How does a binder grip a surface where exposed hydrocarbon, open backbone and charges of both signs lie side by side? Covering the greasy parts is favorable, but any polar group buried along the way needs a partner to replace its water. That is the problem at this site on a type II toxin-antitoxin system HicA family toxin from Methanocorpusculaceae archaeon Ag1.

The target sequence is: MPVSKRKFAAVVQKKGFLEVRNRDHVIFVFTDAAGKPNAKIQTKMSHGTGNDISDRLLVFMAKQMKLGKKAELDKYIDCSISEAQYRTILRKQNFHV

The starting nanobody, numbered sequentially along its chain, is: EVQLVESGGGTVQPGGSLRLSCEVSGTTSRVKVTGWDRQAPGKQRELVATIQTSGITRYADSVKGRFAISRDKDKNTVYLEMNNLKPEDTAVYYCDVWEPIRSPTSWRRSWGQGTQVTVSS

A model of the two together, with the target as the first chain:
């Protein structure tokens, strides 16, 4: 199923990411539980045309978000993986979140 | 550069309420997170609440359900509504902001001079 850029941005911001824009990209930077930026976890997408994120880009973003596979990112986007569960996944990889 | 001015502190009895204000001026377009920290005498500074430019708010567990952070974009002002205040809420409250510097991996934090909140029986 395609994932819209708008839906992706809305979901990740509700689950602990901050949106930062530059000329070429929209960047999502993860935060600790108190909402402070944690630059070690981030992902990005282009401003480009098209409303959807390609499957190829979703595979890349899943790795940047330390979820491993696109299937796990799909669960995060579809709320099968909660923010709390995502923080647990990161803490098991020794990220302080 | 941003400048922050806190106001609204004072002395209240337990169970009382206060509203803190933080006026943020200067070049505010890069600010991504505004928040409130507090520091009680002899203790480390701790985060109380944050609000993101998206409107998402976060709270320390000790204040959830009692405190509410909000923002008036037209006035560049962030508020902290504090209800059901307890003696352990006594502290200097600081407003702070976070903005990216060169990339989203580098962040600048700026803060004000603080406003005293005292909850005494």
């Amino acid at each position: 199923m395609p994932v819209s850029k708008r839906k992706f941005a809305a979901v990740v911001q509700k689950k602990g990411f901050l949106e930062v824009r530059n000329r070429d990209h929209v960047i999502f930077v993860f935060t600790d539980a108190a909402g402070k930026p944690n630059a070690k976890i981030q992902t990005k997408m282009s401003h480009g045309t098209g409303n959807d994120i390609s499957d190829r880009l979703l595979v890349f973003m899943a790795k940047q978000m330390k979820l491993g596979k696109k299937a796990e990112l799909d669960k995060y986007i579809d709320c099968s993986i909660s923010e709390a569960q995502y923080r647990t996944i990161l803490r098991k990889q020794n990220f302080h979140v | 550069e941003v400048q922050l001015v806190e106001s609204g502190g004072g002395t209240v009895q337990p169970g009382g309420s206060l509203r803190l204000s933080c006026e943020v001026s200067g070049t505010t377009s890069r600010v991504k997170v505004t928040g409130w920290d507090r520091q009680a005498p002899g203790k480390q500074r701790e985060l109380v609440a944050t609000i993101q430019t998206s409107g998402i708010t976060r709270y320390a567990d000790s204040v959830k359900g009692r405190f509410a952070i909000s923002r008036d974009k037209d006035k560049n002002t962030v508020y902290l509504e504090m209800n059901n205040l307890k003696p352990e809420d006594t502290a200097v409250y600081y407003c702070d902001v976070w903005e990216p510097i060169r990339s989203p991996t580098s962040w600048r934090r700026s803060w004000g001079q603080g406003t005293q909140v005292t909850v005494s029986s």

All structures and outcomes here are computed, not measured, with each replacement judged from its predicted interface.

What happens with V33F/I56Y, in the binder's CDR1 and CDR2? Predicted binding is essentially unchanged. Phe33 rests on target Leu18 as valine does, and Tyr56 extends beyond target Lys14 to Ala10 and Gln13. Binder Gln52 gains backbone hydrogen bonds while Thr50 loses its bond to target Ala34, so gains and losses may cancel.

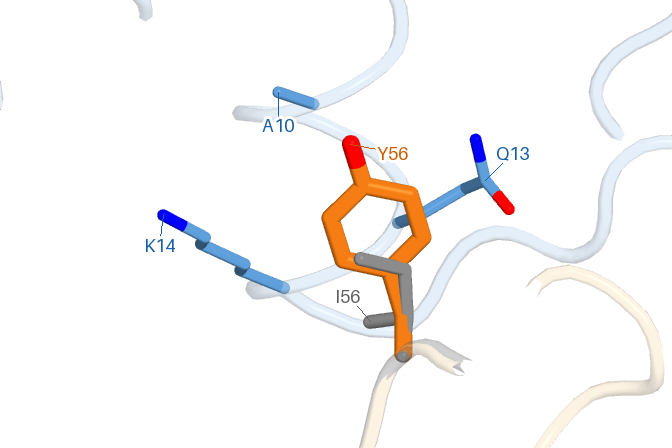
I56Y beside target Ala10, Gln13 and Lys14, with the old side chain gray, the new one orange and target residues blue. The close-ups each come from a single predicted structure, whose polar contacts are dashed; some don't hold up in repeat predictions, and the text doesn't count them.

How does V33L/R58K fare? Predicted binding stays about level. Leu33 still covers target Leu18. In CDR2, Lys58 gives up arginine's hydrogen bond to the target Lys14 backbone but keeps the salt bridge to Glu83, suggesting that either positive side chain can serve.

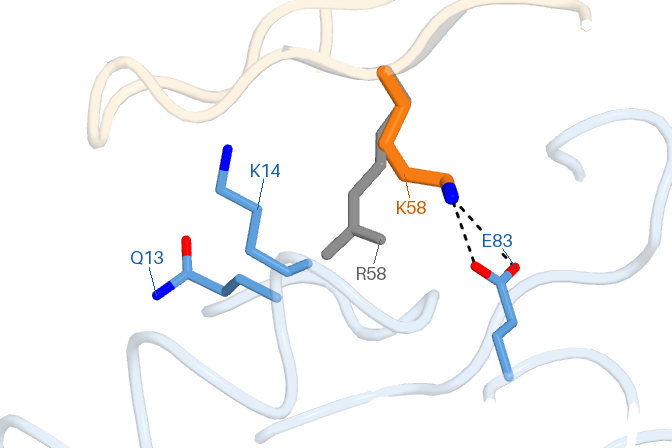
R58K with target Gln13, Lys14 and Glu83.

And T50L/Q52I, which makes CDR2 greasier? Again predicted binding hardly moves. Leu50 cannot replace threonine's hydrogen bond to the target Ala34 backbone, and Ile52 takes over glutamine's contact with target Leu18. In this pose, neither polar side chain seems essential.

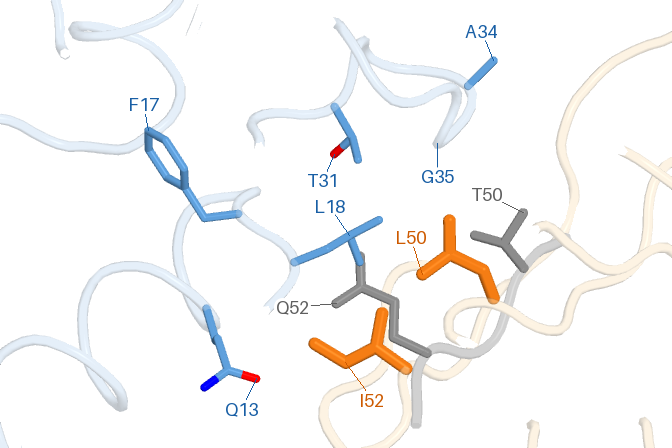
T50L/Q52I near target Leu18, Ala34 and Gly35.

What about the aromatic pair Q52Y/R58W? This candidate is a far poorer predicted binder. The model cannot place it reliably, so its contacts are unknown. Tryptophan cannot form arginine's salt bridge to target Glu83, and either ring might crowd the site.

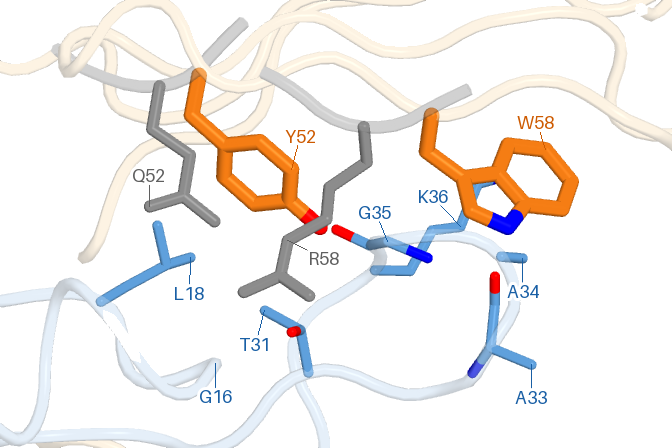
Q52Y/R58W with target Leu18, Thr31 and Ala34.

What does R58G/P100R do? Predicted binding is greatly reduced, with no trustworthy pose. Glycine removes the partner of target Glu83, while arginine replaces a rigid CDR3 proline that grazes target Val20. Either could be responsible.

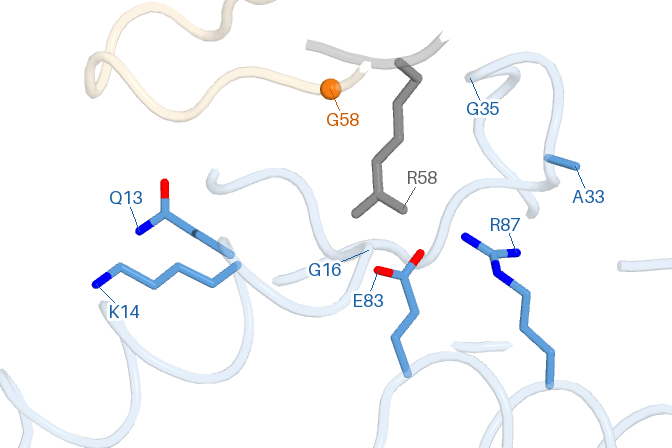
R58G with target Lys14, Glu83 and Arg87.

Suppose the replacements are R58K/T105I? Predicted binding is improved, and this becomes the current lead. Lys58 retains the bridge to target Glu83. In CDR3, Thr105 lies against target Ala39, whereas Ile105 covers Val20, Ile27 and Val29 and bonds through its backbone to Gln42. Burying that hydrocarbon is a plausible cause, though the pair is not separated.

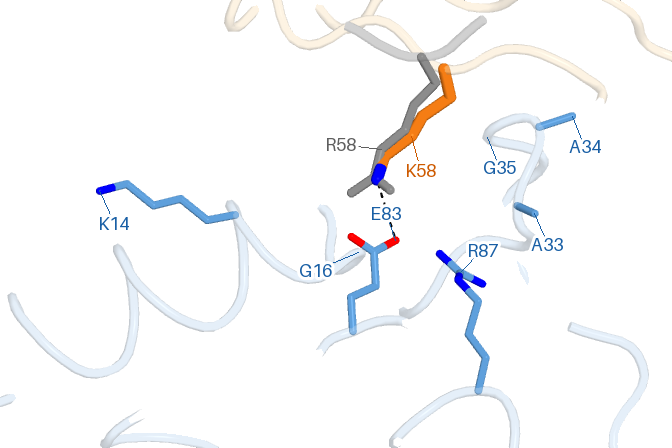
R58K near target Ala34, Gly35, Glu83 and Arg87.

Building on that, what comes of K32N/T50K? It is a better predicted binder and takes over as the current lead. In CDR1, Asn32 keeps lysine's hydrogen bond to the target Glu19 backbone, while Lys50 abandons threonine's bond to Ala34. The pose shifts: binder Leu47 leaves that target loop, and binder Gln52 bonds to the backbone of target Phe17 and Glu19. The gain may come from this reseating along the strand.

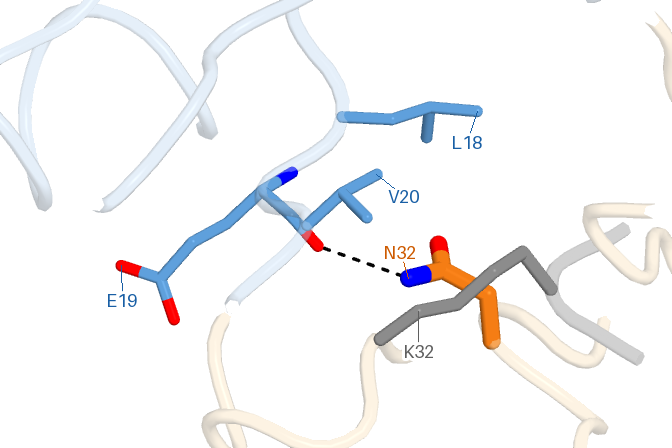
K32N beside target Leu18, Glu19 and Val20.

Where does I56H/K58Y/S103F take us? Predicted binding falls steeply. His56 hydrogen-bonds to target Gln13 but leaves isoleucine's contact with Lys14, and Phe103 in CDR3 covers target Val20 and Ile27, where serine has little contact. Tyr58 turns the Glu83 salt bridge into a neutral hydrogen bond, and binder Asn32 and Thr57 lose their bonds to the target. Added packing apparently cannot repay those polar losses.

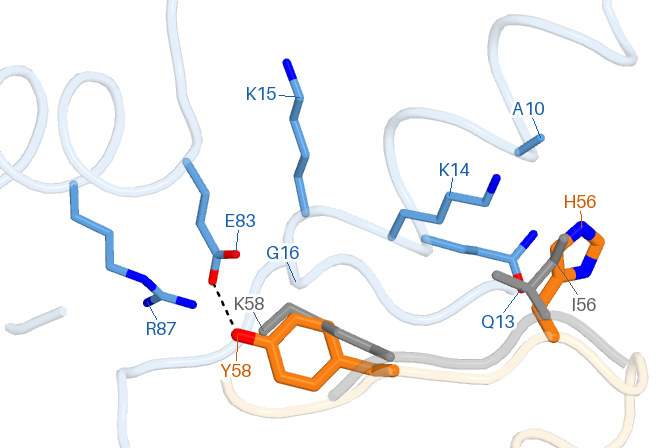
I56H/K58Y with target Gln13, Lys14 and Glu83.

How about W98Y/P104M in CDR3? The result is a much poorer predicted binder. Tyr98 keeps tryptophan's contacts with target Lys36 and Pro37 but loses Gly35, while Met104 spreads beyond proline's Ile27 contact to Val20 and Val29. These contacts hardly explain so large a drop; the smaller ring or an altered loop shape could matter.

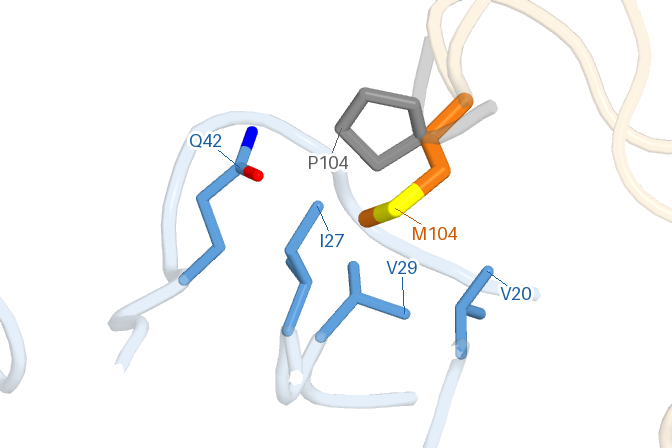
P104M with target Val20, Ile27 and Val29.

What follows from I56V/K58R/P104A? Predicted binding is improved, making this the current lead. Val56 lets go of target Ala10 but stays on Gln13 and Lys14. Arg58 keeps the Glu83 bridge and adds a hydrogen bond to the Lys14 backbone, despite target Arg87 nearby. Ala104 only brushes the target, losing proline's contact with Ile27, and binder Pro100 settles on Val20. Arginine's extra donors may suit this pose, but no replacement can be credited alone.

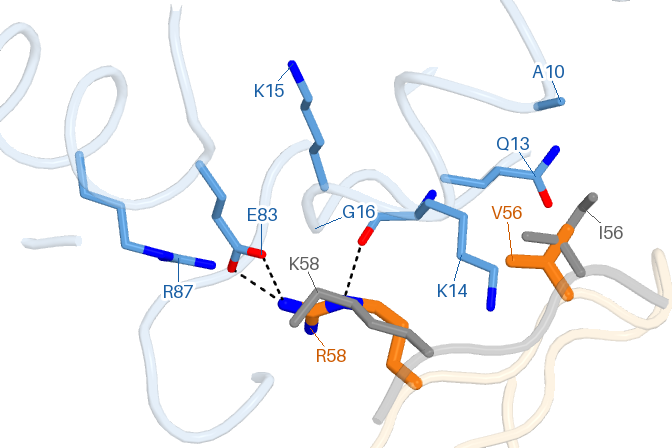
I56V/K58R with target Gln13, Lys14, Glu83 and Arg87.

What if we apply K50T/Q52L/I105S? Predicted binding is sharply reduced. Thr50 regains target Ala34, where lysine has no steady contact, and Ser105 skims Ala39, which is all isoleucine now does. Leu52 touches target Gly16 and Leu18 but cannot make glutamine's bonds to Phe17 and Glu19, and binder Asn32 loses its bond too. The binder seems to trade the strand for the loop.

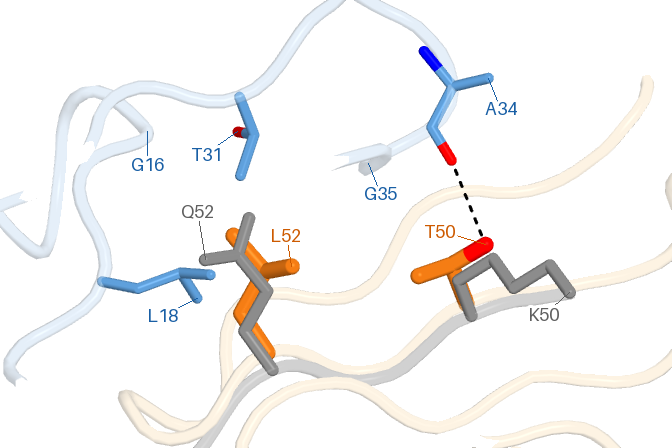
K50T/Q52L near target Gly16, Leu18 and Ala34.

And Q52L/T53S, both in CDR2? This is a poorer predicted binder. Ser53 scarcely reaches the target, much like threonine. Leu52 again forfeits the strand's hydrogen bonds, and binder Ser54 and Thr57 lose theirs to target Gln13 and Lys14. Isoleucine is tolerated at 52 in the starting design, so glutamine probably matters once the pose lets it reach the backbone.

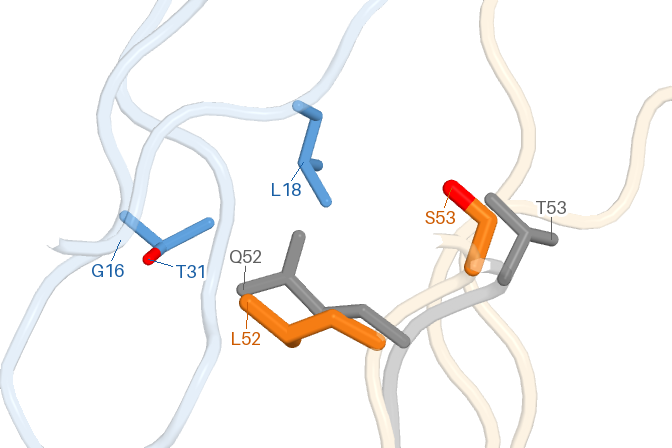
Q52L/T53S with target Gly16, Leu18 and Thr31.

Does T53S/I105S make a difference? Predicted binding is about the same. Position 53 has no lasting contact either way, and Ser105 skims target Ala39 as isoleucine does. This suggests that the preceding two losses arise mainly from their other replacements.

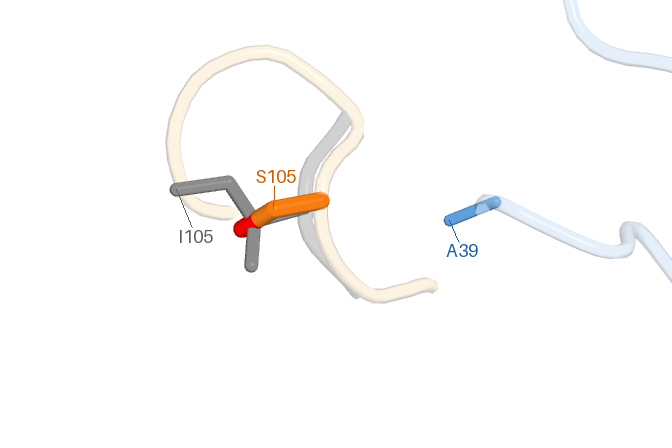
I105S beside target Ala39.

What is the effect of N32K/T53S? It reduces predicted binding. Ser53 remains free, while Lys32 lies against target Val20 instead of making asparagine's bond to the Glu19 backbone. Lysine makes that bond in an earlier pose, so the shorter amide presumably fits the present spacing better.

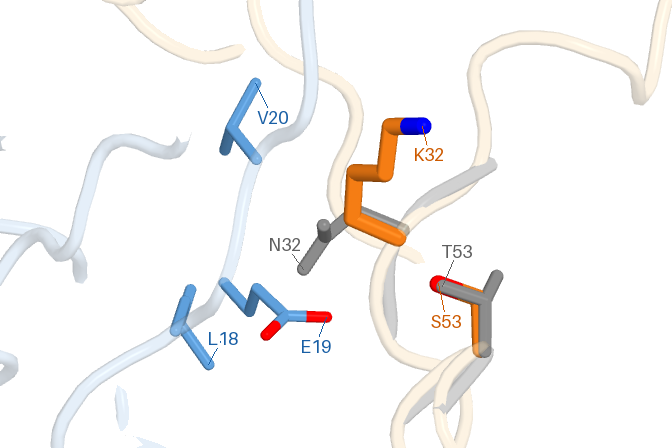
N32K/T53S with target Leu18, Glu19 and Val20.

How does Q52D/S54Q/P100L turn out? It is a far poorer predicted binder, without a dependable pose. The replacements disturb Gln52 on the target strand, Ser54's bond to target Gln13 and Pro100 on target Val20. Aspartate lacks glutamine's donor and might repel target Glu19, but the cause is unresolved.

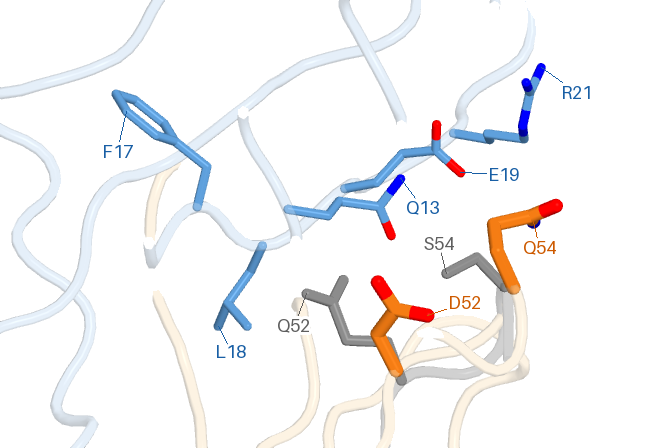
Q52D/S54Q, laid onto the earlier pose, with target Gln13, Phe17 and Glu19.

What do we get from N32Y/S103V? Predicted binding is reduced. Tyr32 exchanges the bond to target Glu19 for contact with Val20, which binder Pro100 leaves. Val103 presses on target Ile27, which serine only grazes. Once more, packing seems a poor substitute for that hydrogen bond.

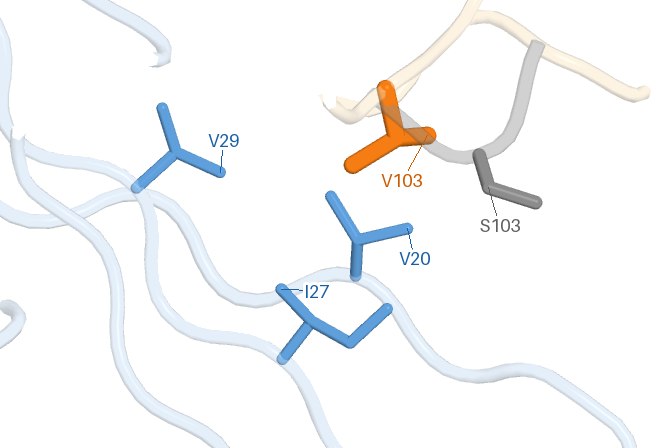
S103V near target Val20, Ile27 and Val29.

The best design overall therefore carries K32N/T50K/I56V/P104A/T105I, with Arg58 restored. It has a confidently modelled interface and is a far better predicted binder than the start.

Its sequence is: EVQLVESGGGTVQPGGSLRLSCEVSGTTSRVNVTGWDRQAPGKQRELVAKIQTSGVTRYADSVKGRFAISRDKDKNTVYLEMNNLKPEDTAVYYCDVWEPIRSAISWRRSWGQGTQVTVSS

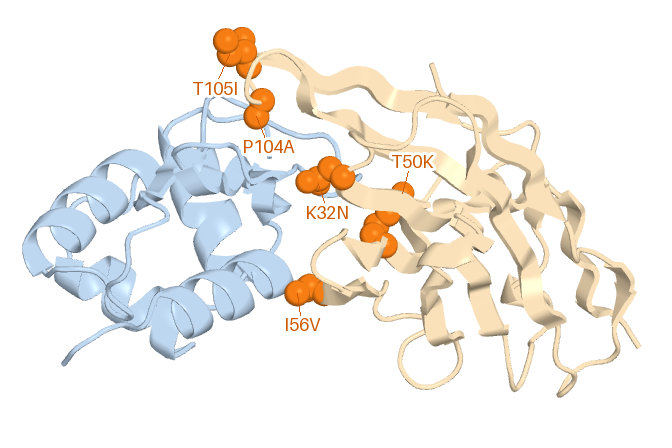
The final complex, with the target pale blue, the binder pale orange and side chains that differ from the start as orange spheres.

So what does this target want? The predictions favor amides at binder positions 32 and 52, bonding to the target backbone at Phe17 and Glu19. They favor a positive side chain at 58, finally arginine, facing target Glu83, with binder Ser54, Val56 and Thr57 along target Gln13 and Lys14. Binder Val33, Trp98, Pro100 and Trp107 supply the nonpolar cover over target Leu18, Val20, Val29 and Pro37. Lys50 accompanies the favored pose without a steady contact, and positions 53 and 105 accept serine. Although the replacements come in groups, the predictions argue against removing the charge at 58, adding bulk at 103 or 104, or trading the strand's hydrogen bonds for more hydrophobic contact.